Antibody Fv variants against a DUF6922 domain-containing protein

The surface covered by this antibody Fv was a stretch of loops and helices on a DUF6922 domain-containing protein from Bacteroidota. It included a loop bearing a tryptophan and aspartates, with basic and aromatic side chains nearby. All structures and binding outcomes described here were computed, and none was measured.

Target sequence: MKANITVNDFSKHLFWDVDLDRFDLQKHKVQLIHKVLEYGKIEDWNLIKACYGMETIKEVCLNLRSLDPVALSFVATLFKIDKKEFRYYRHKQSVQNYWNS

Starting Fv: VH: QVQLVQSGAEVKKPGASVKVSCKAFGYTFTDYNIHWVRQAPGQGLEWVGWINPAKGKTNYAQKFQGRVTMTRDTSISTAYMELSRLRSDDTAVYYCARKDFDKPENDIWGQGTMVTVSS VL: DIQMTQSPSSVSASVGDRVTIACRASESVPTSLNWYQQRPGKAPQLLIYAAISLGSGVPSRFSGSGSGTDFTLTINSLQPEDFATYYCQQNRGGPVTFGGGTKLEIK

Folding the sequences together gives this model.
């Protein structure tokens, strides 16, 4: 069963510029996973695991437009995926190819 | 068309207060935070704070804490920034900006309001 | 507060040139880095958000790179309308802070 998790269970620093009343865990799951990976504490990581599950987190991570190299290394290691499989890596290559072509 | 329209230029003496308005058009005013940013003549940008128009919650840069008050009137879709106990180094153009959390590629700025503080 | 340092403070370039502007944060801001363009007498306009993503309506000759503490803005094939001042801005947490700006001037 999905845990009874709300946005208020997460570390407050993740939302310094956000109206929490308008933050929806399902609508904003990509943004929340991204925030937790880059700025979250271990408790926040455990919360997104409980809320979304590892397969959803993996899919989101693979498709993020940008991700800090430290966070990228963590998720690549965790999921045993080559960093080149991540959209951030492919997006970076696409921009470079545009200028080289 | 989405836009932010600010009140006109102000000239003030040291010790006075100024209240700048920022009227929103073309979108649901209460859906987005309004940020205030200032720029002294010939200088860079400095963040003042934000207001959540729905509930009136604010977050001020510590430099302005105690001197700035941000408010809004949802019936006319207008945000306000009041700066009190003005000093000559408060002379700047004051901008309001709407930040879109859901679509960060969309960033809307007002035209700016020049506030001149001179003795 | 997170201090943002830009370099150079100004640069002269010609139409058609490639220009790179650097921004360094005093502490890590992962990808929470925006770039703004400001033409004289105008409000800032969003150019790049989340370190690498183009703002709405921004031409593809602009690109951003970097994460953590070191970021760059690159402008390929400069156009006349690109002569402006450029600011980086971190939004990891309050207060929001901006770089000191880089003025791009026509040579």

Numbering is sequential along each chain and follows no antibody scheme, and binder residues are marked VH or VL. Each trial mutated the incumbent, meaning the best design up to that point, and was compared with it.

Trial 1 combined VL T31N and VL S53E. VL T31, in CDR-L1, had hydrogen-bonded to target E38 through both backbone and side chain while resting against target S66 and L67. VL S53, in CDR-L2, had only grazed target R65. With the pair applied, predicted binding was reduced, and the starting design was kept. The variant could not be placed reliably on the target, so its contacts were unknown. Asparagine may have fitted poorly where threonine supplied a hydroxyl and a methyl group, but the glutamate could also have been responsible.

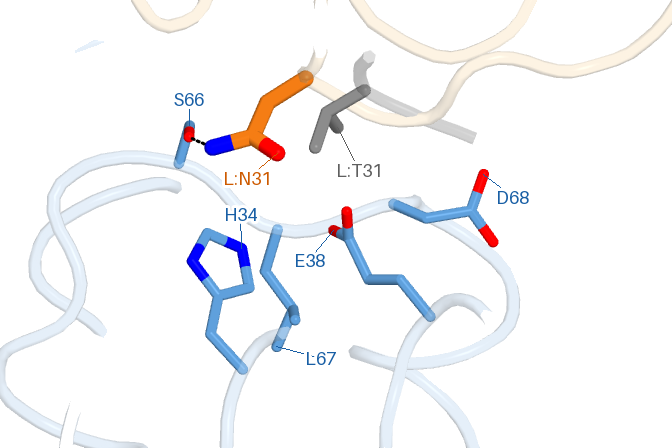
VL T31N beside target E38, S66 and L67, with the old side chain gray, the new one orange and target residues blue. These views use one predicted model apiece and draw its polar contacts as dashes; the text goes by what most predictions agree on, which may be fewer bonds.

Trial 2 made VH N59L in CDR-H2 and VH F101H in CDR-H3. The asparagine had brushed target W16, and the phenylalanine had lain against target V18, F23, H28, Q31 and K35. Introducing both kept the modelled affinity about the same, and neither was carried forward. VH L59 packed against target W16, while VH W47 lost that contact. VH H101 touched target D17 and V18 and hydrogen-bonded to the D17 backbone, and VL S63 reached target W99. These gains may have offset the loss of the phenylalanine's broader packing.

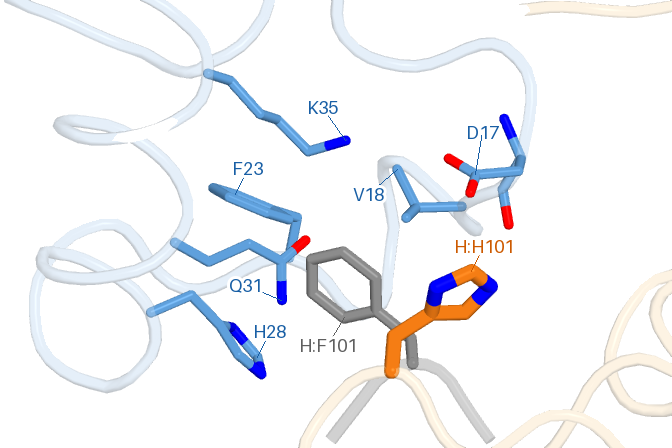
VH F101H with target D17, V18, F23, H28, Q31 and K35.

Trial 3 paired VH F101Y, at the ring lying against target F23 and its neighbours, with VL S53Y, at the edge of target R65. Relative to the incumbent, computed binding deteriorated, and the pair was dropped. No dependable pose emerged. The added hydroxyl at VH 101 might have been hard to bury, or tyrosine too bulky at VL 53, but the trial did not separate these possibilities.

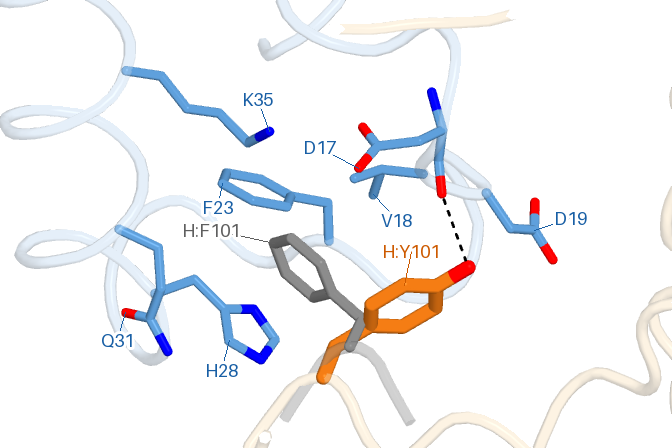
VH F101Y among target V18, F23, H28, Q31 and K35.

Trial 4 made VL G94P in CDR-L3, where the glycine had scarcely reached target W16. With this mutation applied, predicted binding was greatly enhanced, and the variant became the incumbent. The proline ring packed against target W16, joining VH W47, VH W50 and VL V96 around it. Proline probably helped by offering nonpolar surface to the indole, and its restricted backbone may also have held the loop in a binding shape.

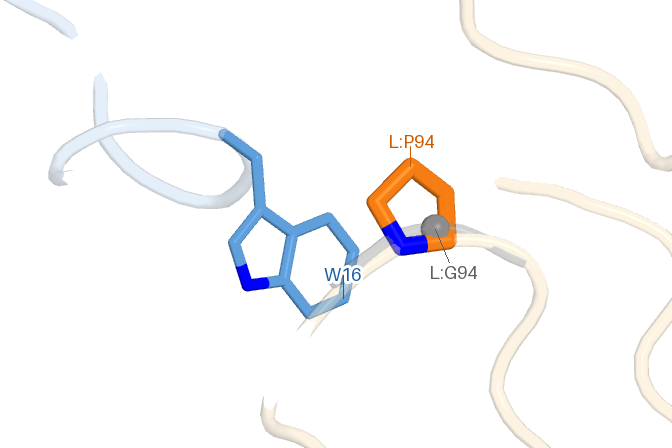
VL G94P next to target W16.

Trial 5 combined VL T31K and VL G93A. The threonine had hydrogen-bonded to target E38 and touched target S66 and L67, while the CDR-L3 glycine had made only glancing contact with target W16. Introducing them sharply lowered the expected affinity, so the incumbent stood. The variant's position on the target was uncertain. Although lysine could in principle pair with target E38, it may have been too long for this site. Alternatively, alanine may have disturbed a turn that needed glycine.

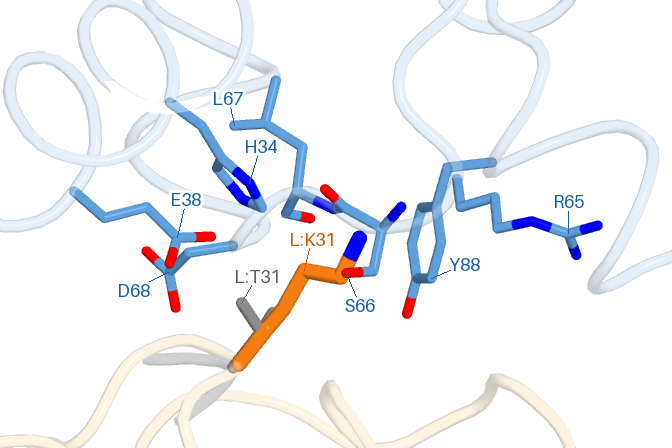
VL T31K, laid onto the earlier design's pose, near target E38, S66, L67 and D68.

Trial 6 made VH T30W in CDR-H1, at a residue with no consistent target contact. Against the incumbent, modelled binding deteriorated, and the mutation was discarded. The tryptophan found no lasting contact either, so the contacts did not explain the result.

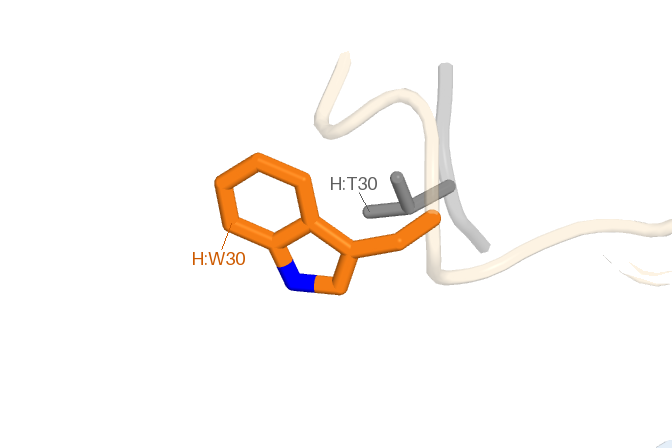
VH T30W, with no target residue close enough to be drawn.

Trial 7 changed the next CDR-H1 positions with VH D31S and VH Y32H. The aspartate had held target R22 through a salt bridge, a backbone hydrogen bond and packing, and the tyrosine had just skimmed that arginine. With both applied, predicted binding was roughly maintained, and the incumbent stayed. VH S31 hardly reached target R22, VH H32 had no stable contact, and a salt bridge from VH D102 to the same arginine disappeared. Charge pairing with target R22 therefore seemed to contribute little, perhaps because water competed for it.

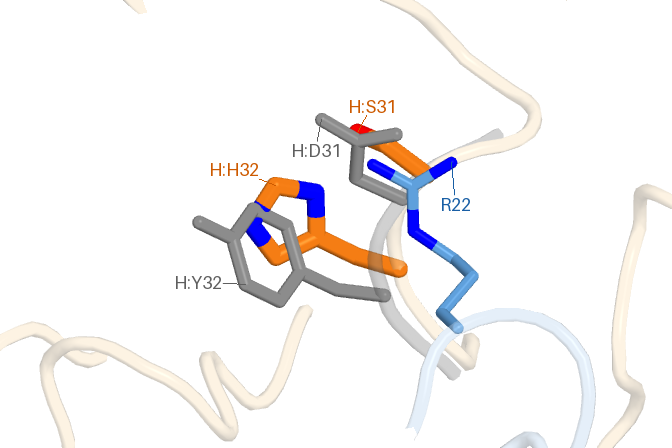
VH D31S and VH Y32H near target R22.

Trial 8 made VL V29M and VL P30V in CDR-L1. The backbone of VL V29 had hydrogen-bonded to target Y39, and the proline had sat against target E38, Y39 and D68. Introducing the pair lowered the computed affinity by a wide margin, and neither was kept. There was no trustworthy pose from which to read contacts. Removing proline and lengthening its neighbour plausibly reshaped the loop that presented VL T31, although neither mutation was tested alone.

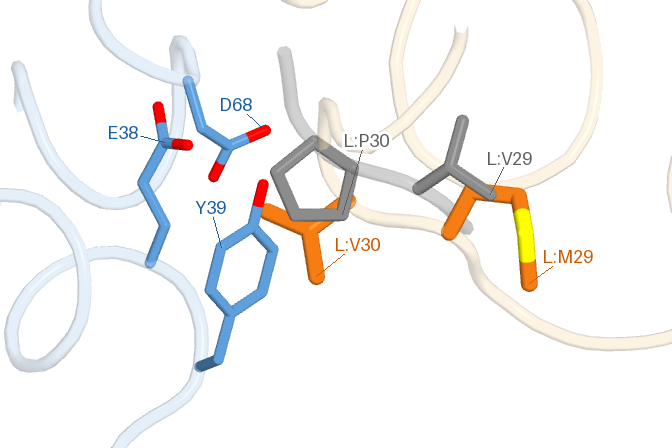
VL V29M and VL P30V with target E38, Y39 and D68.

Trial 9 combined VH A54R in CDR-H2 with VL S53N. The alanine had made marginal contact with target D19, as had the serine with target R65. Relative to the incumbent, predicted binding improved, and both mutations were carried forward. VH R54 formed salt bridges with target D19 and D21 and packed along the latter. VL N53 leaned on target R65, and VH D102 lost its salt bridge to target R22. A long, positive side chain spanning neighbouring aspartates was a likely source of the gain, but the asparagine's share was not isolated.

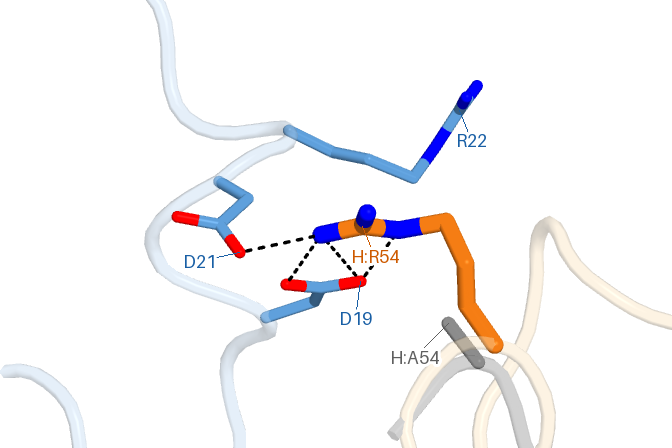
VH A54R beside target D19, D21 and R22.

Trial 10 made VL S32F in CDR-L1, replacing a serine that had hydrogen-bonded to target Y39. With it applied, modelled binding was essentially maintained, and the serine was retained. The phenyl ring packed against target E38 and Y39. VL V29 and VL P30 lost their contacts with target Y39, while VL R92 gained a hydrogen bond to it and VL T31 reached target D68. The new interactions apparently made up for the old ones.

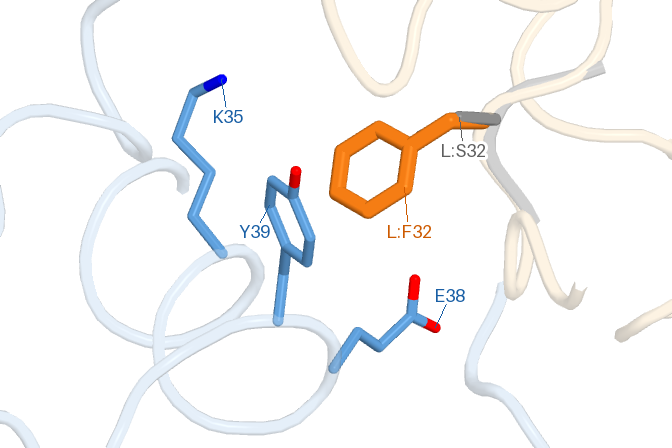
VL S32F with target K35, E38 and Y39.

Trial 11 paired VH D102E in CDR-H3 with VL R92I in CDR-L3. The aspartate had formed a salt bridge with target K27 and a hydrogen bond with target H28. The arginine had rested on target Y39 and hydrogen-bonded to target W16 through its own backbone. Introducing both raised the predicted affinity, and this variant became the incumbent. VH E102 kept the polar contacts and added packing against target H28, while VL I92 preserved the arginine's contacts. VL T31 gained contact with target D68, but VL V29, P30 and S32 let go of target Y39. Glutamate's extra reach, a compact nonpolar partner for target Y39, or both could have accounted for the gain.

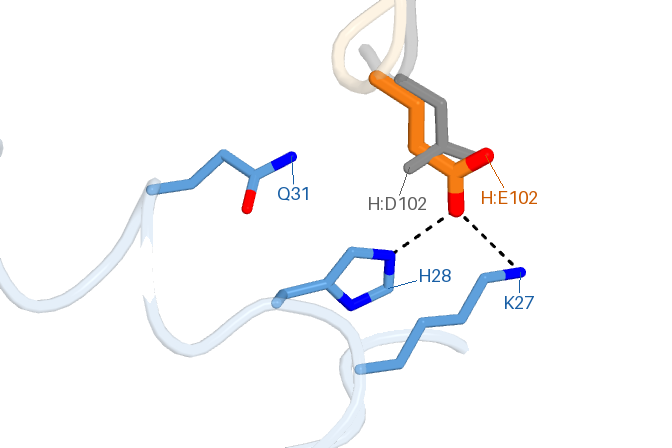
VH D102E near target K27, H28 and Q31.

Trial 12 made the framework mutation VL Y49Q, at a tyrosine that had hydrogen-bonded to target R65. Compared with the incumbent, computed binding persisted almost unchanged, and the mutation was not adopted. The glutamine had no persistent contact, though VL N53 settled against target R65 again. VH F101 exchanged packing on target Q31 and K35 for contact with target R22 and a backbone hydrogen bond to target Q31. The tyrosine's hydrogen bond thus appeared dispensable.

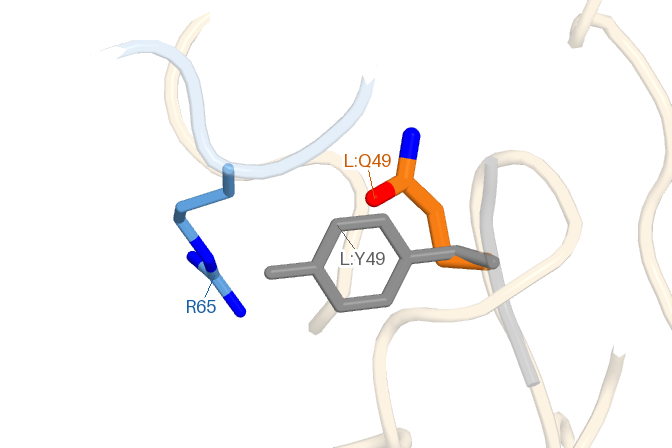
VL Y49Q beside target R65.

Trial 13 made VH W50L in CDR-H2, where the tryptophan had covered target W16 and D17. With leucine in place, expected binding was about level, and the incumbent remained. VH L50 still touched target W16 but no longer target D17, and VH H35 replaced VH W47 against the target's indole. A smaller hydrophobic side chain seemed sufficient here.

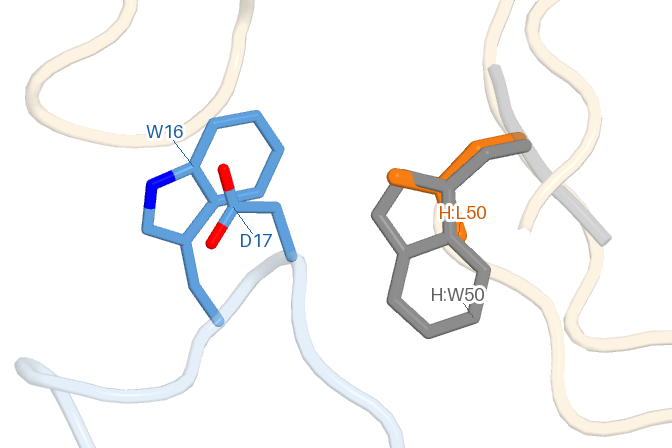
VH W50L with target W16 and D17.

Trial 14 combined VH D31Q, at the aspartate paired with target R22, and VH W50Y, at the tryptophan over target W16 and D17. Introducing them kept the modelled affinity much as it was, and neither was taken forward. VH Q31 lay against target R22 without a salt bridge. VH Y50 retained the tryptophan's packing and added a hydrogen bond to the backbone of target W16. This fitted the tolerance already seen at both positions, although opposing effects could have cancelled.

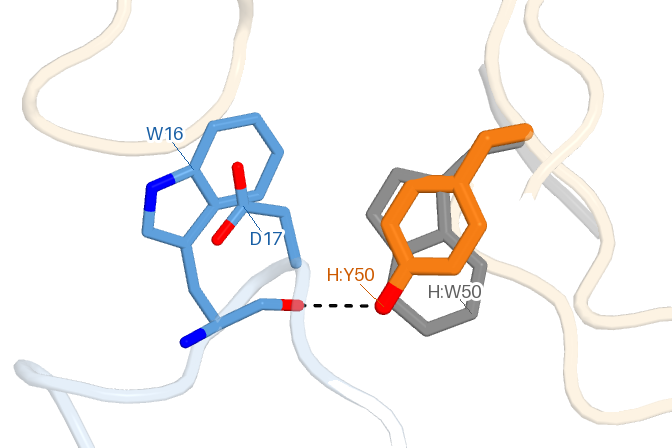
VH W50Y with target W16 and D17.

Trial 15 made VH N106L in CDR-H3 and the reversion VL I92R. The asparagine had no regular target contact, while the isoleucine had packed against target Y39 and made a backbone hydrogen bond to target W16. Relative to the incumbent, predicted binding deteriorated severely, and both were rejected. VH L106 stayed clear of the target, and VL R92 made the same contacts as isoleucine. Elsewhere, VH W47 left target W16, VH N52 lost its hydrogen bond to target D19, and VH R54 shifted its packing from target D21 to R22. VH K99 gained a salt bridge to target D17, and VL V29 regained its bond to target Y39. The mutated residues' own contacts did not explain the drop. Leucine may have altered CDR-H3 and the surrounding VH surface, and the reversion may have undone some of the earlier gain.

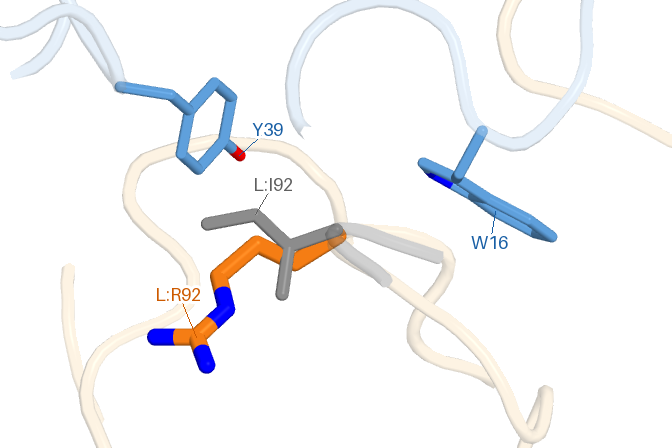
VL I92R near target W16 and Y39.

The best design overall came from trial 11 and carried VH A54R, VH D102E, VL S53N, VL R92I and VL G94P. It was predicted to bind far better than the starting Fv, and its interface was modelled with confidence.

Final Fv: VH: QVQLVQSGAEVKKPGASVKVSCKAFGYTFTDYNIHWVRQAPGQGLEWVGWINPRKGKTNYAQKFQGRVTMTRDTSISTAYMELSRLRSDDTAVYYCARKDFEKPENDIWGQGTMVTVSS VL: DIQMTQSPSSVSASVGDRVTIACRASESVPTSLNWYQQRPGKAPQLLIYAAINLGSGVPSRFSGSGSGTDFTLTINSLQPEDFATYYCQQNIGPPVTFGGGTKLEIK

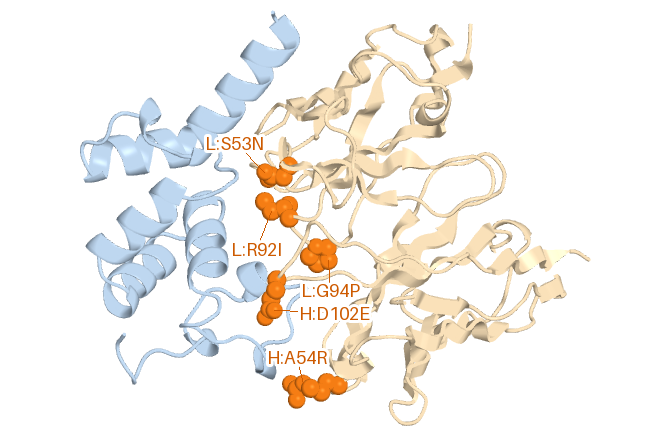
The whole final complex, with the target pale blue, the binder pale orange and side chains that differ from the start as orange spheres.

Taken together, the predictions favored a nonpolar enclosure for target W16, built from VL P94, VL V96, VH W47 and VH W50 and supported by backbone hydrogen bonds from VL 91 and 92. Proline at VL 94 was the only mutation shown to help by itself, while VH 50 also accepted leucine or tyrosine. The preferred designs matched the target's charges, with VH R54 and K55 at the acidic patch of target D19 and D21, and VH E102 at target K27 and H28. They also set isoleucine at VL 92 against target Y39, although the support for VH R54, VH E102 and VL I92 came only from paired mutations. Polar contacts to target R22 and R65 seemed to matter less.

The predictions also favored keeping VL P30 and the small, hydroxyl-bearing VL T31 against target E38, and phenylalanine at VH 101, where histidine was tolerated in one pairing. They argued against tryptophan at VH 30 and against VH N106L combined with VL I92R, so positions without target contact could not be assumed free to change. Tyrosine at VH 101, glutamate or tyrosine at VL 53, methionine at VL 29 and alanine at VL 93 also looked best avoided, though each appeared only alongside another mutation.